Engineer: The target is the bacterial large ribosomal subunit protein uL24.

Target sequence: MKIRKNDTVEVIAGKDRGKRGRVVQTIPRENRVVVEGINLVTRHQKARPTTSRATPQTQTGRVVKPAPLHVSKVMLVCPRCNQRTRIAISFTTDGKRVRTCKKCKEYIDSV

Starting minibinder: GMTIREFMELAGRDEEDYQKYLNHPERAEMERAFARAQERARGAKSEEEYFDRLHDEIGPRIVEMVQ

The two are predicted to dock like this:
């Protein structure tokens, strides 16, 4: 899977088409990613009074969370040219696998 | 109807991805699935909705075939 945690991606299909977000989690087994602000679902979190817990300052009742989204629905946004792009894989002299933006030809992962 | 090449182009796939698709052992099955997905998408009221319906049904598998 070419998408990594902390990548910026743009949705290319569905209700969130055209929206961008940062990848907060990847699920390689399912080819899915969780993107901040994308594919939001409302969960009704039902607190059970008989199960006592420390009361955090988190929201209860209605929780809005990004649900996993298949990688086929997103494309990487190059941090250098800020465009939706495809990724070319290349190797450094150290043998390190790096991603290159096919539009601007810059390294996406370079330090 | 739309060809799988045209679909892949709209989905951001390039010629290299299309060549991988052509050489994939499941290509014939995917062609049949694509045809059925187009029939199910015929009721779409816009070209964007038509693409979205096709992508929801076919997109994940295309990505798996060309990765």
């Amino acid at each position: 899977m070419k998408i990594r945690k902390n990548d910026t991606v743009e949705v290319i299909a569905g209700k969130d088409r055209g929206k961008r977000g940062r990848v907060v989690q990847t699920i390689p087994r399912e080819n899915r990613v969780v993107v901040e602000g994308i594919n939001l679902v409302t969960r009704h979190q039902k607190a059970r009074p008989t199960t006592s817990r420390a009361t955090p300052q988190t929201q209860t009742g209605r929780v809005v969370k990004p649900a996993p989204l298949h990688v086929s629905k997103v494309m990487l946004v190059c941090p250098r040219c800020n465009q939706r792009t495809r990724i070319a894989i290349s190797f450094t002299t150290d043998g390190k696998r790096v991603r290159t933006c096919k539009k601007c030809k810059e390294y996406i992962d370079s330090v | 109807g739309m060809t799988i090449r045209e679909f892949m182009e709209l989905a951001g796939r390039d010629e290299e991805d299309y060549q991988k698709y052509l050489n994939h052992p499941e290509r014939a099955e995917m062609e049949r699935a694509f045809a059925r997905a187009q029939e199910r998408a015929r009721g779409a009221k816009s070209e964007e909705e038509y693409f979205d319906r096709l992508h929801d049904e076919i997109g994940p598998r295309i990505v798996e075939m060309v990765q």

Analyst: The structures and binding effects here are all predictions, so experiments might show something different.

Engineer: What is the expected binding outcome of R13→Y + D14→N + E64→K, relative to the starting binder?

Analyst: Likely impaired. Two binder loop positions lose their charges, and position 64 in helix 4 flips from negative to positive. Neither design has a reliable placement on the target, so contacts can't explain the decline. The starting binder remains the parent, the design that further mutations are made on.

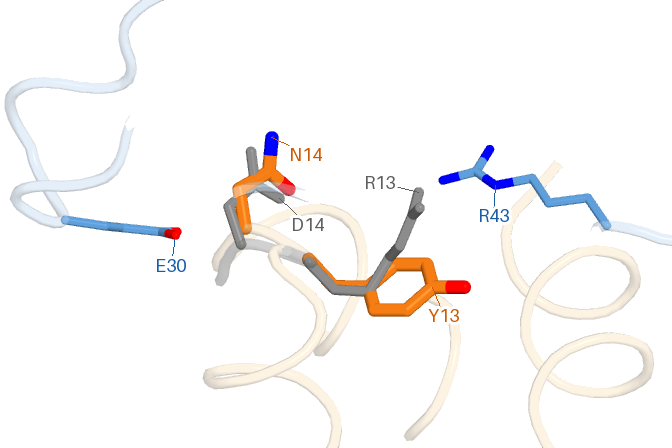
R13→Y and D14→N near target E30 and R43, with the parent laid onto the new pose, old side chains in gray, new ones in orange and target residues in blue. In every panel, a dashed line is a polar contact in that particular model; some don't hold up in repeat predictions, and the text doesn't count them.

Engineer: Does D52→E sacrifice binding strength?

Analyst: Yes, predicted strength drops. This helix 4 residue keeps its negative charge and grows by one methylene. That hints that length matters here, though the binding arrangement is uncertain with either acid.

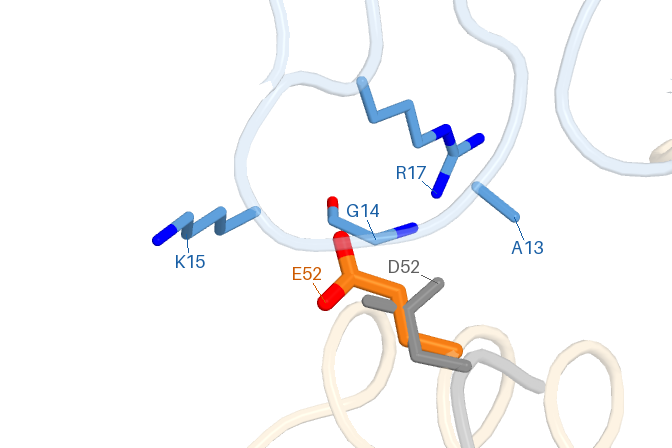
D52→E beside target A13, G14, K15 and R17.

Engineer: If the binder carried D14→I, what would you anticipate?

Analyst: A decline in predicted binding. A small acid in the loop gives way to a branched hydrophobic residue. Aspartate often suits turns better than isoleucine does, but with no trustworthy complex for either design, that is only a possibility.

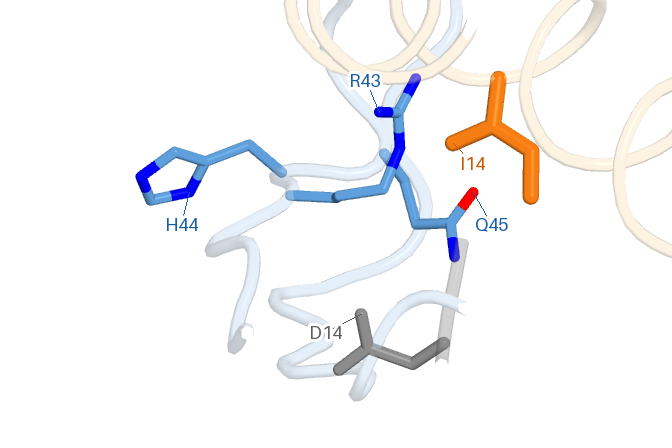
D14→I near target R43, H44 and Q45, with the parent laid onto the new pose.

Engineer: Is binding lost with R13→K + E48→A + D52→I?

Analyst: Yes, it is predicted to decline. The loop keeps a positive charge, while two acids in helix 4 become nonpolar. The binder still has no clear position on the target, and the three effects can't be separated.

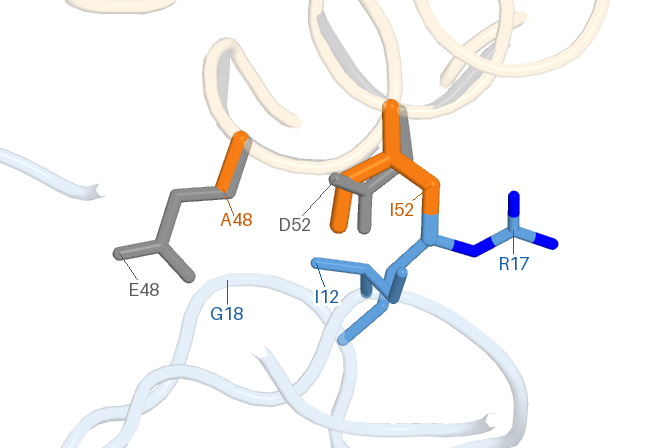
E48→A and D52→I near target I12, R17 and G18, with the parent superimposed on the new pose.

Engineer: In which direction does E9→L + D14→N + E16→Y push binding?

Analyst: Downward, in the prediction. Acids disappear from helix 1, the loop and helix 2. Losing negative charge may be unhelpful against a target so rich in lysine and arginine, but there are no dependable contacts to check that against.

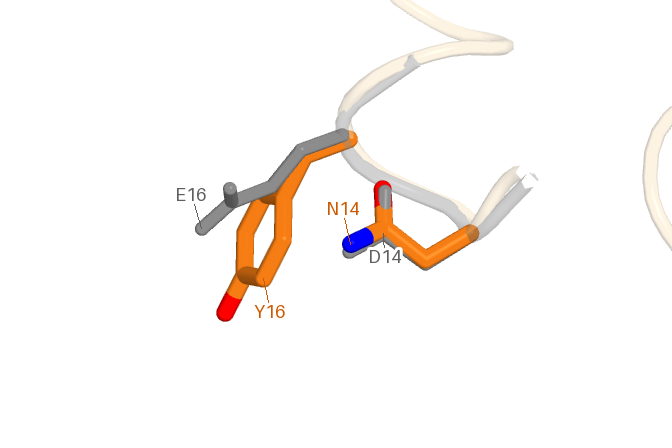
D14→N and E16→Y, with the parent laid onto the new pose and no target residue near enough to draw.

Engineer: How is G12→D + F51→I + H55→E expected to compare with the parent?

Analyst: It likely binds less well. The loop loses a flexible glycine, and helix 4 loses two aromatic rings. Placement remains unresolved, so the cause is unclear, but making the binder more negative doesn't seem sufficient.

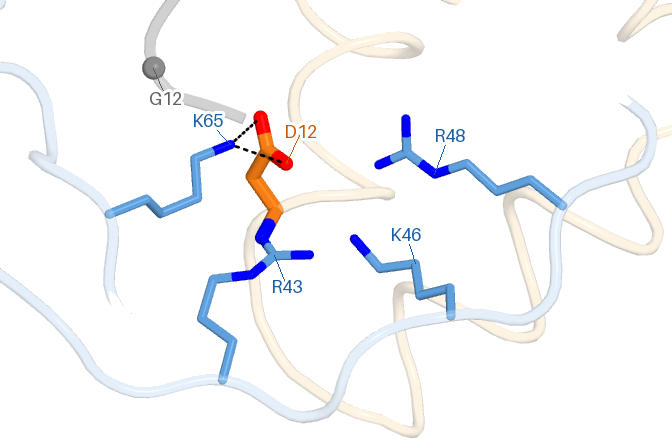
G12→D near target R43, K46, R48 and K65, with the parent overlaid on the new pose.

Engineer: Does A11→G cost any binding strength?

Analyst: Yes, modelled binding weakens. Removing alanine's methyl group frees the backbone and may loosen helix 1. That inference rests on general chemistry, since neither version docks convincingly.

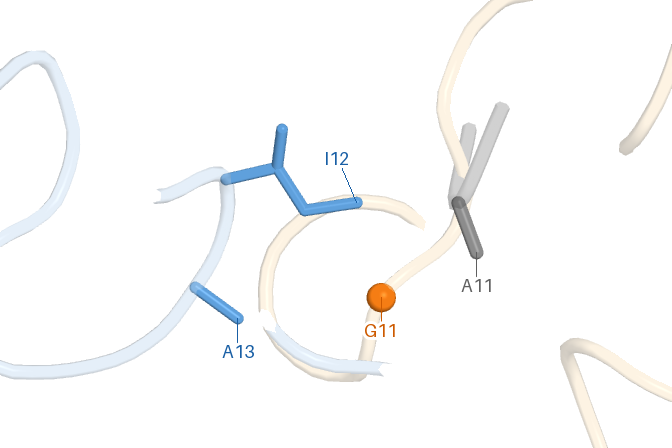
A11→G beside target I12 and A13.

Engineer: What would you anticipate from R13→W?

Analyst: A large improvement in predicted binding. The parent has no well-defined placement, whereas this design settles with loop residue W13 against target R86. A broad indole ring is a good partner for arginine, and removing the binder's own arginine may also relieve repulsion. The earlier tyrosine and lysine here came with other mutations, so they aren't clean comparisons. This design becomes the parent.

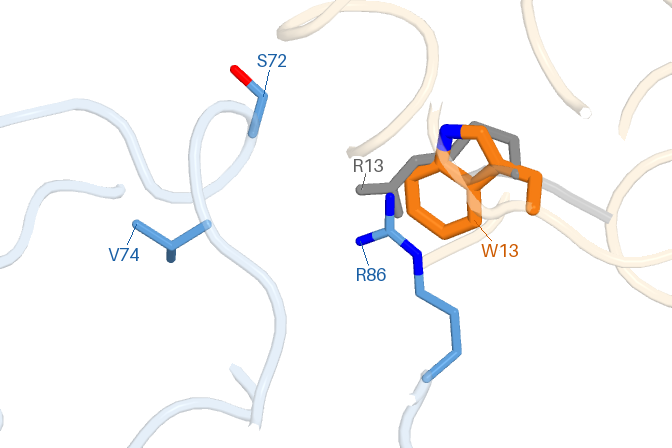
R13→W with target S72, V74 and R86.

Engineer: Is binding lost with Q67→D?

Analyst: Yes, computed binding declines. The binder's last residue only grazes target K2, whether it is glutamine or aspartate. An acid could pair with that lysine, but no salt bridge appears in this design, and the contacts leave the decline unexplained.

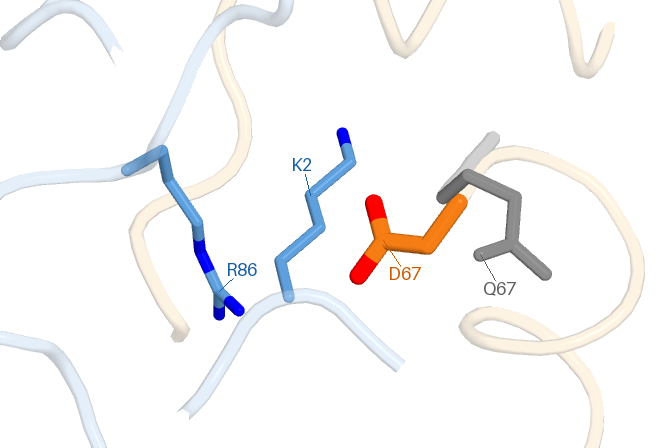
Q67→D with target K2 and R86.

Engineer: Which way does A11→F move binding?

Analyst: Sharply downward, as modelled. This helix 1 position keeps its backbone hydrogen bond to target R86, and the new ring rests against target I12. Elsewhere, however, binder E48 stops packing against target R17. The bulk may shift the binder enough to disturb helix 4. With glycine also unfavorable, alanine looks like a good size here.

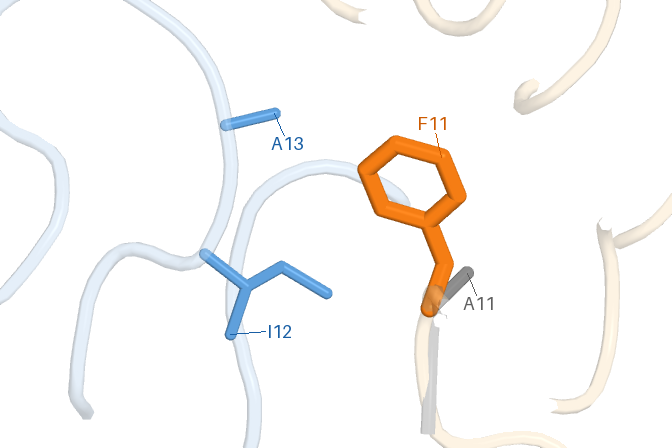
A11→F beside target I12 and A13.

Engineer: What is the expected outcome of H55→W relative to the parent?

Analyst: Binding is likely much impaired. In helix 4, H55 nestles against target A13, S72 and K73 and hydrogen-bonds to the backbone of S72. With tryptophan, the binder no longer has a reliable placement. The larger ring probably doesn't fit the space between those residues.

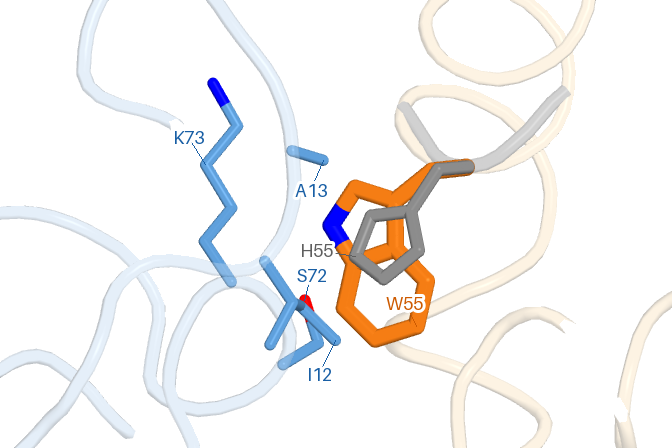
H55→W among target I12, A13, S72 and K73, with the variant laid onto the parent's pose.

Engineer: Does D52→S sacrifice binding strength?

Analyst: Yes, a great deal of predicted strength. From helix 4, D52 both hydrogen-bonds to the backbone of target G14 and forms a salt bridge with target R17. Serine is shorter and uncharged, and with it the whole complex becomes uncertain. The carboxylate appears to anchor the helix to this target loop.

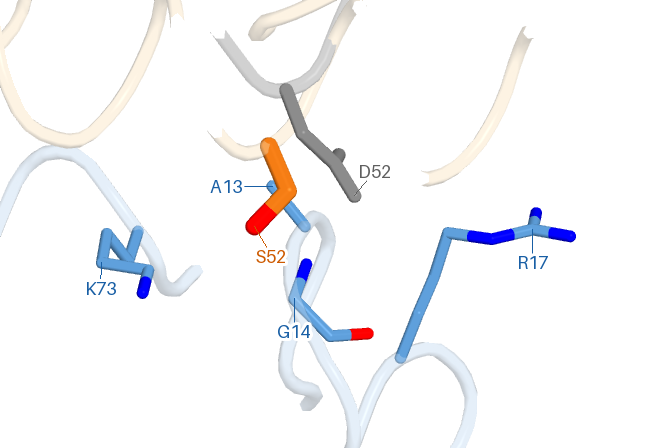
D52→S with target A13, G14, R17 and K73.

Engineer: If the binder carried L10→Y + E48→I + D52→E, what would you expect?

Analyst: A steep decline in predicted binding. In the parent, L10 in helix 1 only brushes target R84, while E48 and D52 both pair with target R17. The new design has no dependable docking. Isoleucine can't form a salt bridge, and glutamate may be too long to reproduce the geometry of D52, consistent with D52→E alone earlier. Still, no single mutation can take the blame.

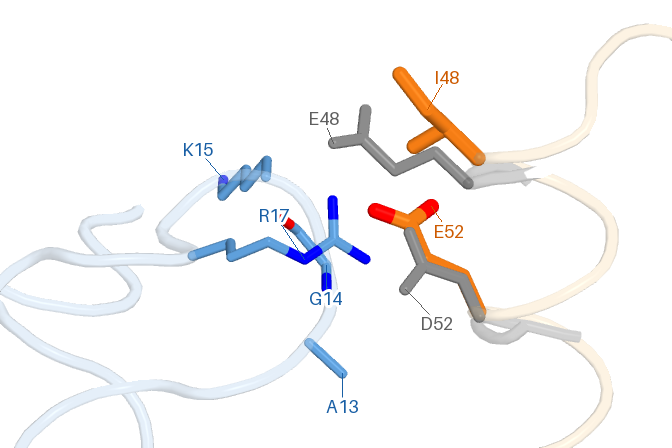
E48→I and D52→E near target A13, G14, K15 and R17, with the variant laid onto the parent's pose.

Engineer: Is binding lost with D14→E?

Analyst: Yes, it is predicted to fall substantially. Loop residue D14 lies against target K102 and forms a salt bridge with it. Glutamate keeps the packing but loses the bridge, suggesting that the extra methylene puts the same charge in a less useful place.

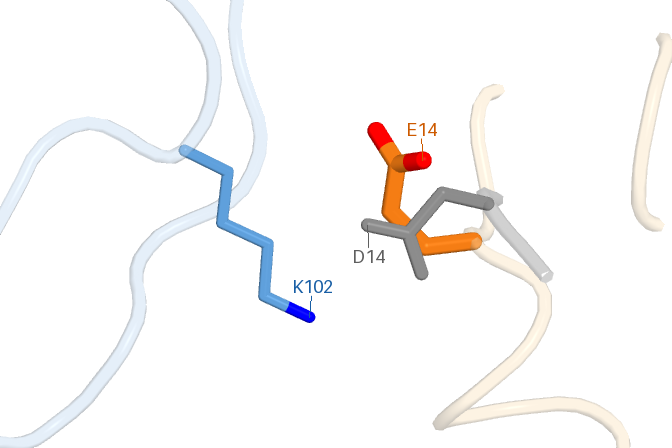
D14→E beside target K102.

Engineer: In which direction does V63→L push binding?

Analyst: Upward, by prediction. Both side chains sit late in helix 4 and touch target S72. Leucine reaches farther and generally favors helices more than valine does, so it may improve the fit or steady the helix. The contacts themselves show no gain, and binder D14 even loses its packing against target K102. L63 joins W13 in the parent.

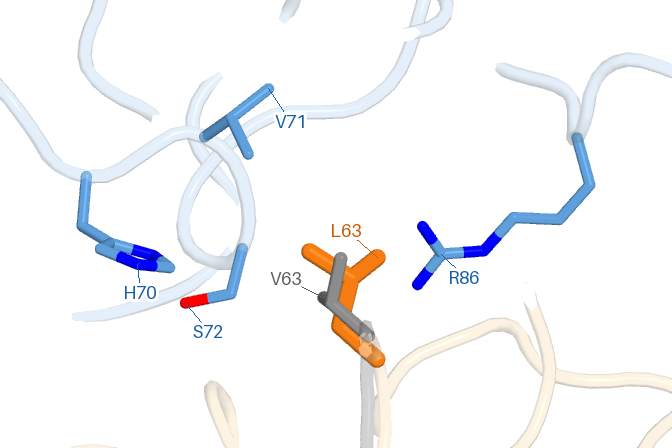
V63→L with target H70, V71, S72 and R86.

Engineer: How is L10→R + H55→L + Q67→D expected to compare with that parent?

Analyst: Binding is likely comparable. Position 10 gives up its faint contact with target R84 and finds no stable partner. L55 lies against target I12 and K73, without histidine's contacts to A13 and S72, including the hydrogen bond. D67 keeps glutamine's packing against target K2 and adds a salt bridge.

Elsewhere, binder D14 regains packing with target K102, and binder D52 now leans on target A13 and G14 but loses its hydrogen bond to G14. Also gone are the backbone bond from binder G12 to target R86 and the bridge from binder E16 to target K102. Gains and losses may cancel, and the parent stays as it is.

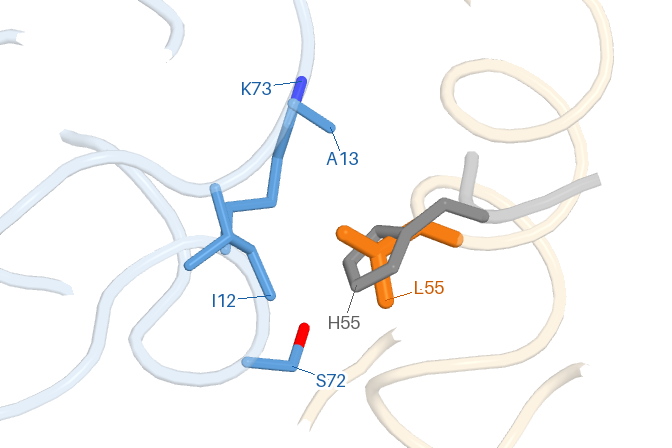
H55→L among target I12, A13, S72 and K73.

Engineer: Does L10→R + E48→D + Q67→D sacrifice binding strength?

Analyst: No, predicted strength improves. In helix 4, D48 keeps the packing and salt bridge with target R17 and adds a backbone hydrogen bond to it. At the tail, D67 again pairs with target K2. R10 leaves target R84 and sits near R17, where like charges should repel.

The new polar contacts plausibly outweigh that repulsion, but no mutation can be credited individually, especially as Q67→D alone was unfavorable in an earlier parent. All three are carried forward.

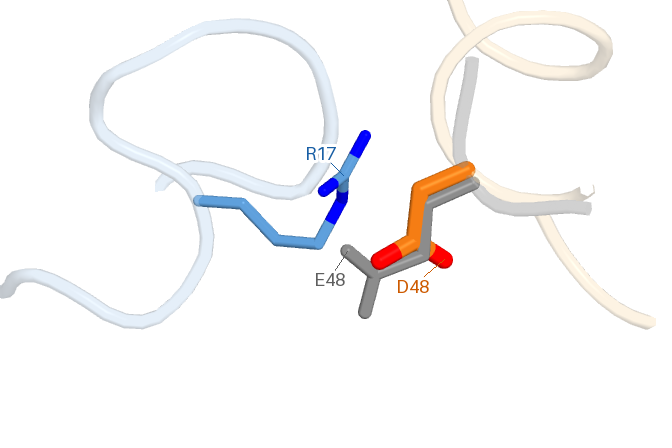
E48→D beside target R17.

Engineer: Which design is best overall?

Analyst: The one carrying L10→R + R13→W + E48→D + V63→L + Q67→D. It is predicted to bind far better than the start, with a confidently modelled interface.

Final sequence: GMTIREFMERAGWDEEDYQKYLNHPERAEMERAFARAQERARGAKSEDEYFDRLHDEIGPRILEMVD

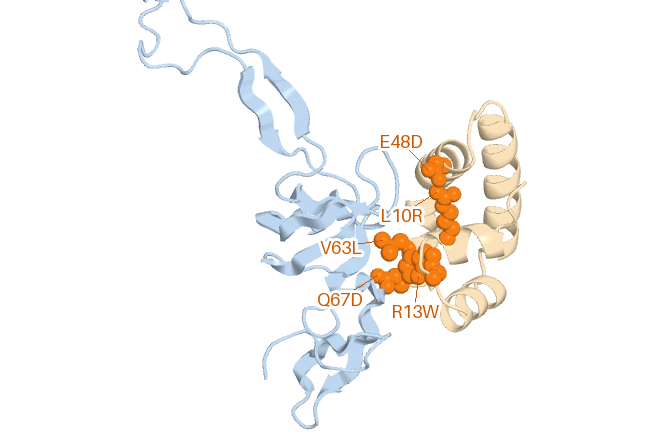
The whole final complex, with the target in pale blue, the binder in pale orange and side chains that differ from the start as orange spheres.

Engineer: What does this target want from a binder?

Analyst: The predictions favor well-placed acids around a few snug packing contacts. The clearest gain comes from tryptophan at binder position 13, against target R86, which the backbones of binder A11 and G12 also hold. Nearby, binder D14, E16 and D17 pair with target K102, with the shorter acid preferred at 14.

Along helix 4, they favor aspartate at 52 for target G14 and R17, and an acid at 48, aspartate in the best design, also for R17. Binder F51 covers target A13, and binder H55 fits against target A13, S72 and K73, although leucine is tolerated at 55 in one combination. Binder D56 pairs with target K73, binder P60 meets target H70, and leucine is preferred to valine at 63, against target S72. Binder D67 can pair with target K2, but its value seems to depend on context, and any benefit from binder R10 is unproven.

The predictions argue against glycine or a bulky ring at 11, tryptophan at 55, and removing or lengthening the aspartates at 14 and 52. On this basic surface, an acid's reach appears to matter along with its charge.